The target is a bacterial regulatory protein of the ArsR family, from Pseudomonadota.

Target sequence: MKLANIIDFQKALGDETRIRILMVIYQHQLCLCHLAHIFKLANSTLSKHLDILRRNGFIHKRKQGRFHYFYFNSAYQQQLNWLFDILADDEIIQSDQKLVKQLIAQELEHLPEIHAKENIL

Starting antibody Fv, with heavy (HC) and light (LC) chains each numbered sequentially: VH: QVQLVQSGAEVKKPGASVKVSCKASGYTFTKYLINWVRQAPRQGLEWMGMIDTYDGDTRYAQKFKDRVTMTRDTSTSTVYMELSSLRSEDTAVYYCARASRVMGRIIGLPYWGQGTLVTVSS VL: DIVMTQTPLSLSVTPGQPASISCRSSESLLAKDGFSLLYWYLHKPGQPPQLLIYLASRRASGVPDRFSGSGSGTDFTLKISRVEAEDVGVYYCMQSLEEPFTFGGGTKVEIK

Predicted structure:
């Protein structure tokens, strides 16, 4: 890794919001709408953070229908394990993970094939 | 309410092609992936690939990549699976199935068509 | 490709008795979000496969509670607490962690 690349790598991690975004995308594939719900930020602000993470190779995106989902670049796993380990018990990070899990649970509850309790129309 | 209704059984000669249809109803057709799974006689289930009905994007199992084509017609809510260069080993029941997703990740195939028997014989 | 291995190949069960089916994957099916991307299907003759269990342990809608799924990582189990005549068929596990999605070889359950 060249000196300029390591500087850009470190600058991408030098923002609280970007680290929080990276931590949720590390564990979950998420679209912009999910991130806007979790972080309560404008789409333009989130897009700027996501662009910084993508340009530096931390995350990729893939298209599914009309949505773009962001996911972690597994090639960076070893370079970031220290960060994931240090932040595993952080209260802010755990709170973000709880919001993601609640959002997942809500999506599961709205699937009629999972449970019949949503027969109310 | 969700229904997937497939075209009828077909008998083909080796080297021919077959095109199986799967007509969807009871839901918004373009919101869901349709998968194709087959079962040869006395064998297990085999995933062939899937199509995103929104834009027609496809992903095929490597085994079938050179012989399978999946398409959809949004005006009739119908998906098609065409398998070319048929062999006797392609004799199977072919199923379409709708995937469920959470956060864009497939979490199962809960809705299946009734199946289409394709027989390949000389 | 992820290889899915089921045991036993077949079961002959007295009505009302429990049954247990094992599925082992060649790679962990645990996603980073904590979900195990493992599913159980029942395939009865003349019918399409029926989803019984999704995400290793969650029963699909309309599936009787005598069916339960458990396991994590590479080792998964489907249990039927009391086998009934309608439970006859071939049971398959499936993974959706990576393409191609793959099925186990099947476990035939018969009434004795």
């Amino acid at each position: 890794m060249k000196l300029a690349n390591i500087i850009d790598f470190q600058k991408a991690l030098g923002d609280e919001t970007r680290i929080r975004i990276l931590m949720v995308i590390y564990q979950h594939q998420l679209c912009l709408c999910h991130l806007a719900h979790i972080f309560k930020l404008a789409n333009s602000t989130l897009s700027k953070h996501l662009d910084i993470l993508r340009r530096n190779g931390f995350i990729h995106k893939r298209k599914q229908g009309r949505f773009h989902y962001f996911y972690f670049n597994s090639a960076y796993q070893q370079q970031l394990n220290w960060l994931f380990d240090i932040l595993a018990d952080d209260e802010i990070i755990q709170s973000d993970q709880k919001l993601v899990k609640q959002l997942i649970a809500q999506e599961l509850e709205h699937l009629p094939e999972i449970h019949a309790k949503e027969n109310i129309l | 309410q969700v229904q997937l209704v497939q075209s009828g059984a077909e008998v083909k000669k080796p080297g021919a092609s077959v095109k199986v249809s799967c007509k969807a109803s009871g839901y918004t057709f373009t919101k869901y992936l349709i998968n194709w799974v087959r079962q040869a006689p006395r064998q297990g289930l085999e995933w062939m690939g899937m199509i995103d009905t929104y834009d027609g994007d496809t992903r095929y199992a490597q085994k079938f990549k050179d012989r399978v084509t999946m398409t959809r017609d949004t005006s009739t809510s119908t998906v098609y699976m065409e398998l070319s260069s048929l062999r006797s080993e392609d004799t199977a029941v072919y199923y379409c199935a709708r995937a469920s997703r959470v956060m864009g990740r497939i979490i199962g195939l809960p809705y299946w068509g009734q199946g289409t028997l394709v027989t390949v014989s000389s | 490709d992820i290889v899915m291995t089921q045991t036993p190949l077949s079961l002959s069960v007295t009505p009302g008795q429990p049954a247990s089916i094992s599925c082992r994957s060649s790679e962990s099916l645990l996603a980073k979000d904590g979900f195990s991307l493992l599913y159980w299907y029942l395939h009865k003759p003349g019918q399409p496969p029926q989803l019984l269990i999704y995400l290793a342990s969650r029963r699909a809608s309309g599936v009787p509670d005598r069916f339960s799924g458990s396991g994590s990582g590479t080792d998964f189990t489907l249990k039927i607490s009391r086998v009934e005549a309608e439970d006859v068929g071939v049971y398959y596990c499936m993974q959706s962690l990576e393409e191609p999605f793959t099925f186990g070889g099947g476990t035939k359950v018969e009434i004795k």

All structures and effects on binding described here are computed predictions, and however reasonable they look, none has been measured.

The first mutant, HC S100K, is predicted to impair binding severely. The original serine, in CDR-H3, hydrogen bonds to target E113. Lysine might seem a natural partner for a glutamate, but the mutant cannot be placed on the target with any confidence, so there are no new contacts to interpret. One possibility is that the long, charged side chain does not fit where the small serine sits. The starting design stays.

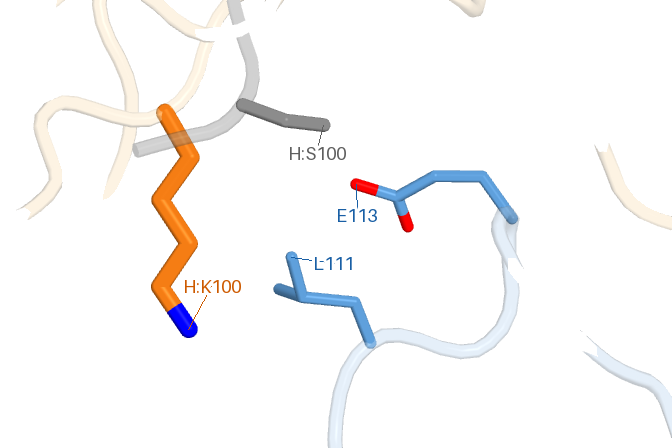
HC S100K overlaid on the starting pose, with the old side chain in gray, the new one in orange, and target L111 and E113 in blue. Throughout, dashed lines are the polar contacts of just the one model drawn; a bond that most other predictions lack is treated as absent in the text.

With HC L33F and LC K32L together, predicted binding is reduced. The phenylalanine gives CDR-H1 a contact with target Q64, while the leucine in CDR-L1 lies against target Y26 and Q27 as the lysine does. The antibody shifts, however. It gains a salt bridge from HC R98 to target E113 but loses the backbone hydrogen bonds from HC M103 to target Q29 and from HC G104 to target Q64. Unseating CDR-H3 may outweigh the gains, and neither edit is kept.

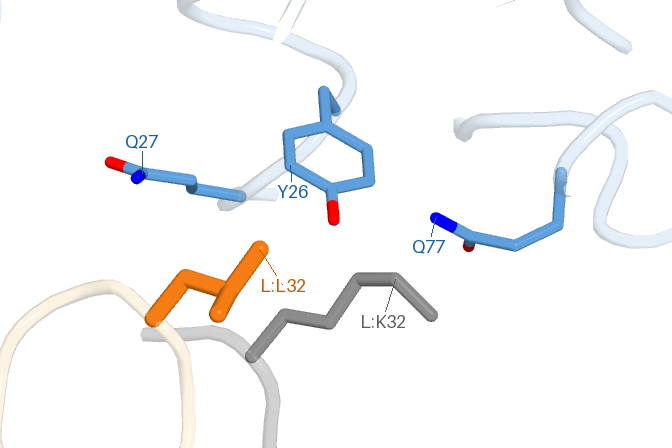
LC K32L beside target Y26, Q27 and Q77.

HC R101T, in CDR-H3, is predicted to improve binding. The arginine hydrogen bonds to target Q64, whereas the threonine only grazes target Q64, E107 and L111. Meanwhile HC L33 settles against that same glutamine. A long, flexible arginine may cost more to accommodate than its hydrogen bond repays, and a compact residue could let its neighbors sit closer. This becomes the best design so far.

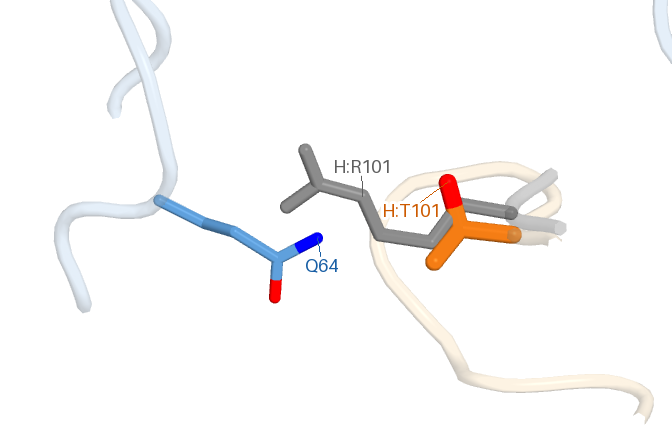
HC R101T next to target Q64.

Adding HC K31D and HC M103A gives improved predicted binding. In CDR-H1, a lysine with no stable contact becomes an aspartate that forms a salt bridge with target R66. In CDR-H3, alanine gives up the methionine's packing against target L30, H34, L103, I104 and E107, yet retains the backbone hydrogen bonds to target Q29 and E107.

Elsewhere, the HC G104 backbone gains a hydrogen bond to target R62, LC Y54 gains one to target H115, and LC L55 meets target L108. Better charge matching and an easier fit for the loop are both plausible, but their effects cannot be separated. Both edits join HC R101T in the best design so far.

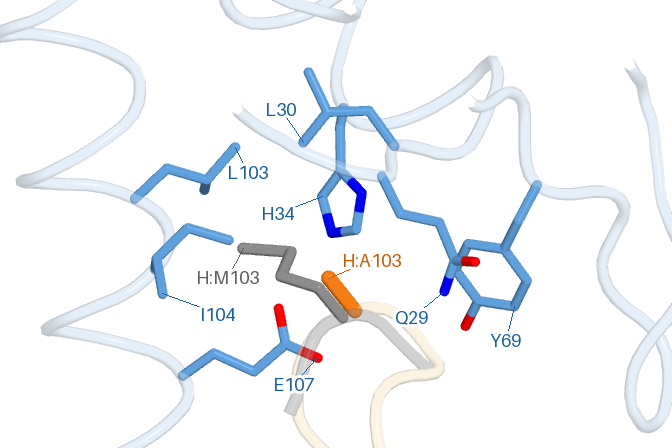
HC M103A among target Q29, L30, H34, Y69, L103, I104 and E107.

Predicted binding is essentially unchanged by HC Y54F in CDR-H2. Either ring rests on target G65 and R66, which suggests that the hydroxyl adds little. Some contacts elsewhere drop out, including the hydrogen bond from LC Y54 to target H115, without evident cost. The tyrosine is retained.

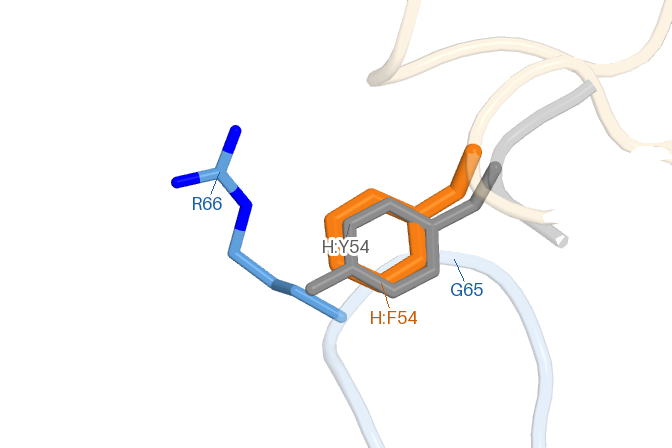
HC Y54F with target G65 and R66.

LC D33N, in CDR-L1, makes no real difference to predicted binding. Aspartate and asparagine both touch target H28 and form a hydrogen bond from their backbone to that of target Q27. A main-chain bond needs no side-chain charge, and the two residues have similar shapes, which probably explains the tolerance. The edit is not carried forward.

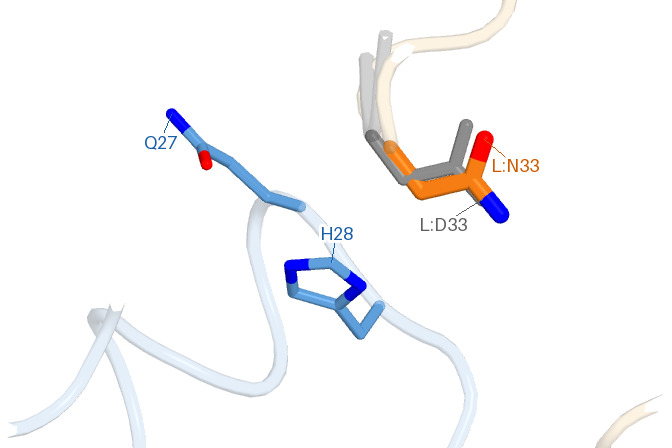
LC D33N alongside target Q27 and H28.

The next mutant combines HC S100N with LC Y54F, and predicted binding stays about level. Asparagine preserves the hydrogen bond to target E113 and adds contact with target L111, so a compact polar residue appears to fit here. At the LC framework position, phenylalanine still lies on target I114 but has no hydroxyl to offer target H115. The edits could each be neutral or could offset one another. Neither is adopted.

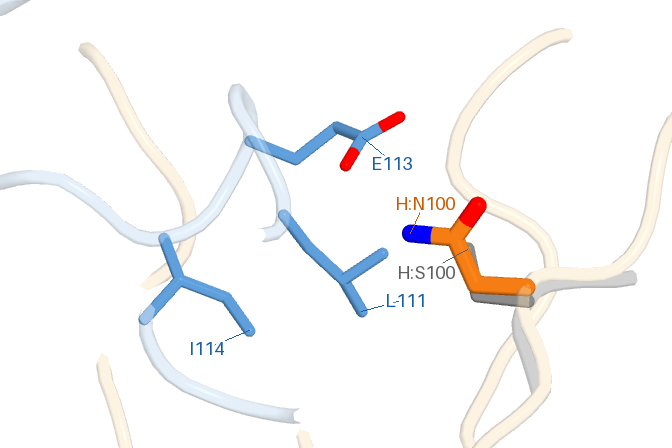
HC S100N near target L111, E113 and I114.

HC V102K with LC S61R is predicted to impair binding greatly. The CDR-H3 valine sits against target I104, E107 and L108. Lysine forms a salt bridge with target E107 but leaves target I104, and the neighboring HC A103 loses its backbone bond to that glutamate. In CDR-L2, arginine keeps the serine's packing, while its backbone bond moves from target I114 to E113. Putting a charge on a largely hydrophobic helix surface is a likely cost, though either edit could be responsible. Both are dropped.

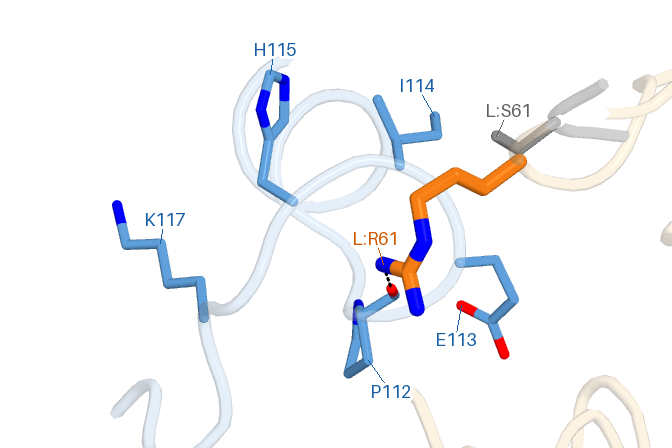
LC S61R with target P112, E113, I114, H115 and K117.

When HC L33F is paired with LC K32F, predicted binding is sharply reduced. The HC phenylalanine contacts target Q64 just as leucine does, but the LC ring only brushes target Q27, whereas lysine lies along both Y26 and Q27 of the target. The backbone bond from HC G104 to target R62 also disappears. A rigid ring may follow this surface less well than a flexible chain, although HC L33F, shared with the earlier LC K32L mutant, is equally suspect. The best design so far stands.

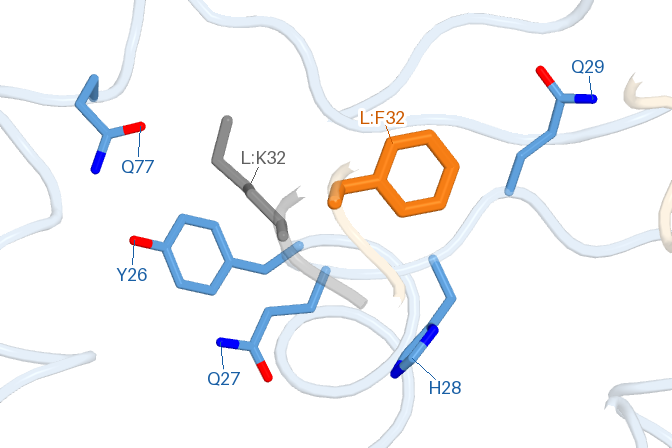
LC K32F beside target Y26, Q27, H28, Q29 and Q77.

For HC D52W plus HC P110H, predicted binding is much reduced. The CDR-H2 aspartate hydrogen bonds to the backbone of target G65. Tryptophan instead bonds to and leans on target Q64, which HC L33 no longer touches. In CDR-H3, histidine keeps the proline's contact with target E113 and adds a bond to its backbone. The new bonds apparently fail to make up for losing a well-placed aspartate, the proline's rigidity, or both. The pair is discarded.

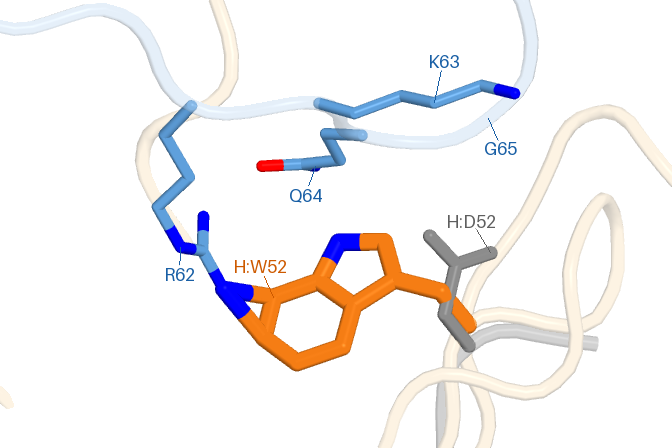
HC D52W against target R62, K63, Q64 and G65.

HC I107N and LC Y54V together leave predicted binding about the same. Isoleucine and asparagine alike only skim target L108, L111 and I114 from CDR-H3. The LC valine still reaches target I114, without the tyrosine's bond to target H115. LC R59 picks up a backbone bond with target H115 and a salt bridge with target E118. These may balance the loss of packing on target I104 and of the salt bridge from HC R98 to target E113. Neither edit is retained.

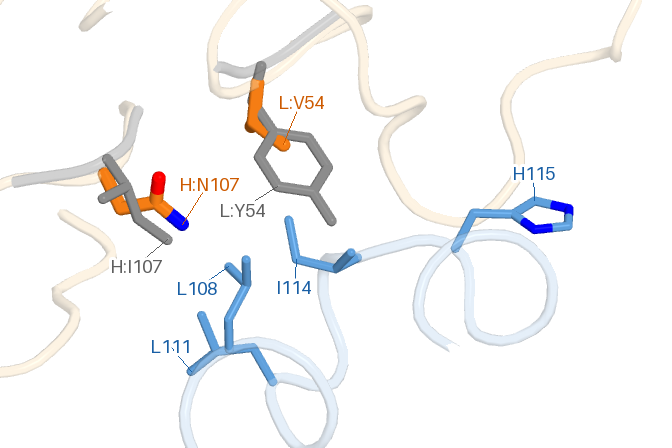
LC Y54V and HC I107N with target L108, L111, I114 and H115.

Combining HC L33D with LC Y54F is predicted to impair binding. Aspartate replaces the leucine's packing on target Q64 with a hydrogen bond, and the phenylalanine lies against target E113 and I114. HC G104 trades its backbone bonds to target R62 and Q64 for one to target Y69, while HC V102 leaves target I104. Since LC Y54F is tolerated alongside HC S100N, the aspartate is the likelier cause, perhaps by disturbing how CDR-H3 meets target Q64. Both edits are set aside.

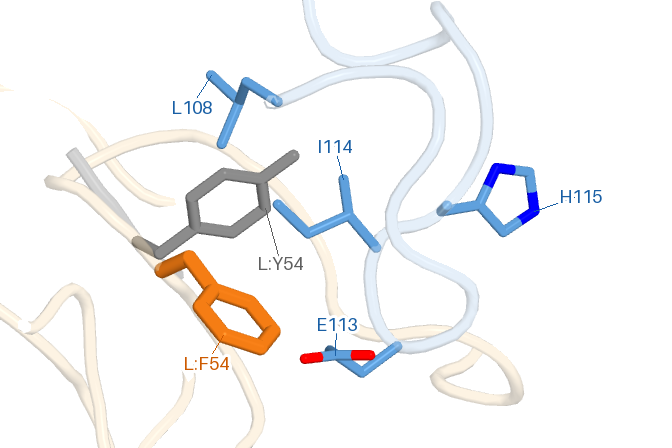
LC Y54F near target L108, E113, I114 and H115.

HC G104N on its own reduces predicted binding by a wide margin. Glycine bonds through its backbone to target R62 and Q64. Asparagine bonds to target Q29 and Q64 and presses against target Q64 and Y69, but the link to target R62 goes, as does the HC A103 backbone bond to target Q29. This part of CDR-H3 probably needs glycine's small size or conformational freedom to present its main chain, and the glycine stays.

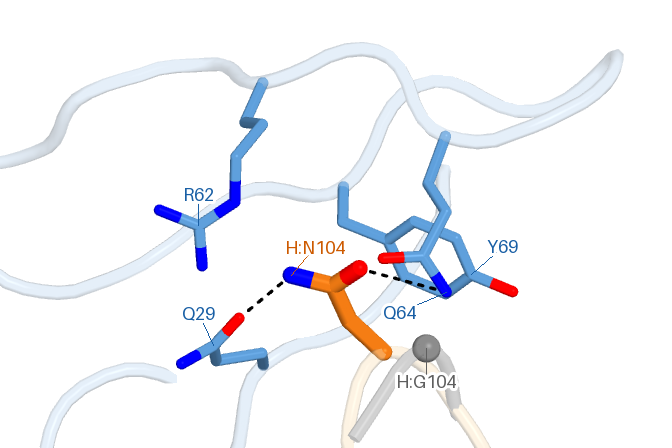
HC G104N among target Q29, R62, Q64 and Y69.

Predicted binding is reduced in the mutant carrying HC Y54D and LC K32V. The aspartate gains a salt bridge with target K63 and still touches target G65, but it loses the ring's contact with target R66. The short valine hardly reaches target Y26 and Q27. Both edits thus give up packing, which an exposed salt bridge may be unable to repay. Neither goes forward.

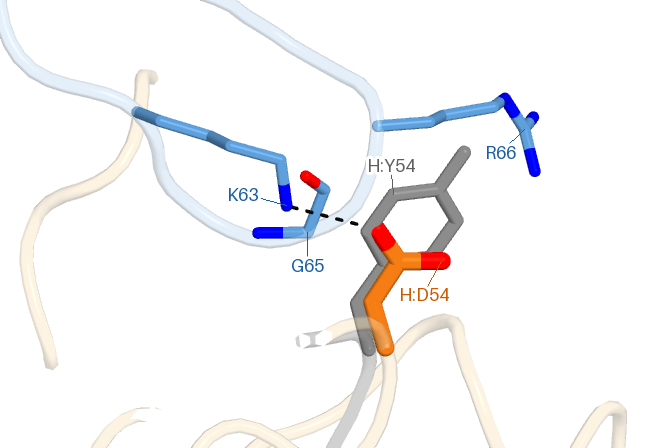
HC Y54D with target K63, G65 and R66.

HC Y111N, at the end of CDR-H3, leaves predicted binding largely unchanged. Tyrosine rests against target E113, and asparagine makes no lasting contact. The loss may matter little because HC R98, S100 and P110 still engage that glutamate. The best design so far keeps its tyrosine.

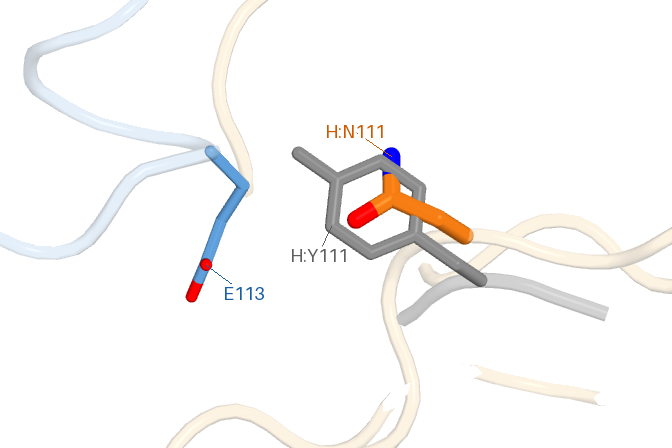
HC Y111N beside target E113.

The charge reversal LC R59E, in CDR-L2, has no clear effect on predicted binding. Arginine makes only glancing contact with target I114 and H115, while glutamate forms a salt bridge with target K117. An ion pair at the rim of an interface competes with water, which may be why this one brings no net gain. The edit is left out.

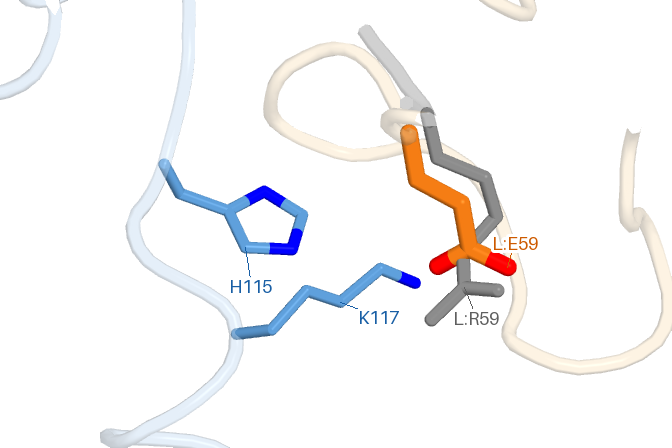
LC R59E near target H115 and K117.

With HC D57I in CDR-H2, predicted binding is effectively unchanged. Neither residue holds a contact with the target, so even this large change in chemistry seems to have little to act on. The bond from LC Y54 to target H115 again disappears without apparent penalty. The aspartate is kept.

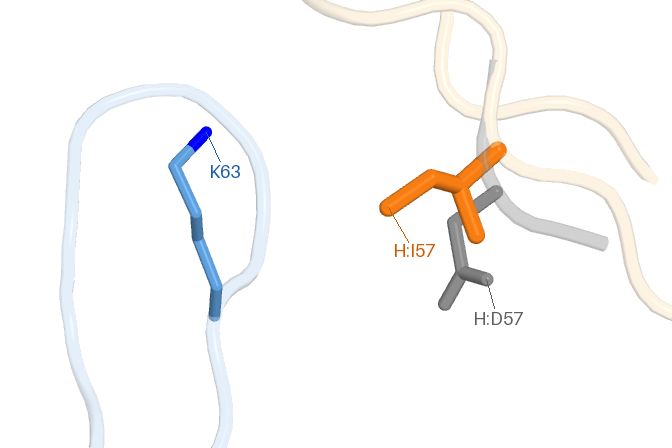
HC D57I shown with target K63.

The best design overall carries HC K31D, R101T and M103A, and its predicted binding is greatly improved over the start, with a confidently modelled interface.

Final sequence: VH: QVQLVQSGAEVKKPGASVKVSCKASGYTFTDYLINWVRQAPRQGLEWMGMIDTYDGDTRYAQKFKDRVTMTRDTSTSTVYMELSSLRSEDTAVYYCARASTVAGRIIGLPYWGQGTLVTVSS VL: DIVMTQTPLSLSVTPGQPASISCRSSESLLAKDGFSLLYWYLHKPGQPPQLLIYLASRRASGVPDRFSGSGSGTDFTLKISRVEAEDVGVYYCMQSLEEPFTFGGGTKVEIK

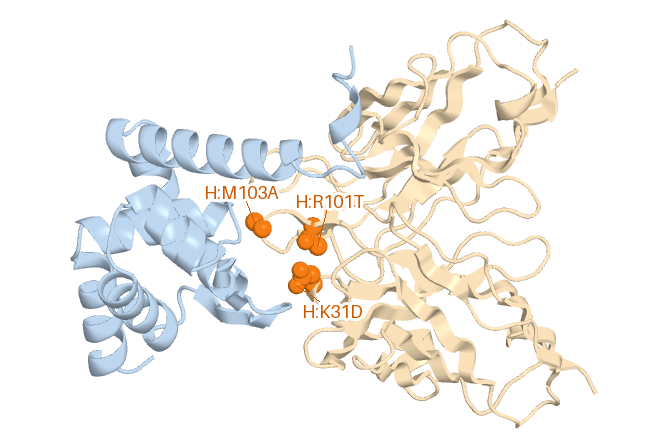
The whole final complex, with the target in pale blue, the binder in pale orange and the side chains that differ from the start as orange spheres.

Against this target, the predictions favor a CDR-H3 with compact side chains and an accessible backbone. That means threonine at HC 101, a hydrophobic valine at HC 102 against target I104 and L108, and alanine and glycine at HC 103 and 104, whose main chain bonds to target Q29, E107, R62 and Q64. Along target K63 to R66, they favor aspartates at HC 31, 52 and 55, leucine at HC 33 and an aromatic ring at HC 54. Target E113 is well served by HC R98, HC P110 and a small polar residue at HC 100. On the LC side, K32 and the backbone of position 33 meet target Y26 to H28, F35 and L55 cover target L108, and S61 and a hydrophobic or aromatic residue at position 54 meet target I114.

HC 57, HC 111 and LC 59 appear to tolerate change. The predictions argue most directly against lysine at HC 100 and asparagine at HC 104. From paired edits, they also caution against charge at HC 33 or 102, extra bulk at HC 33 or 52, and hydrophobic replacements for LC K32. In general, they disfavor adding a salt bridge or hydrogen bond at the expense of the CDR-H3 backbone contacts.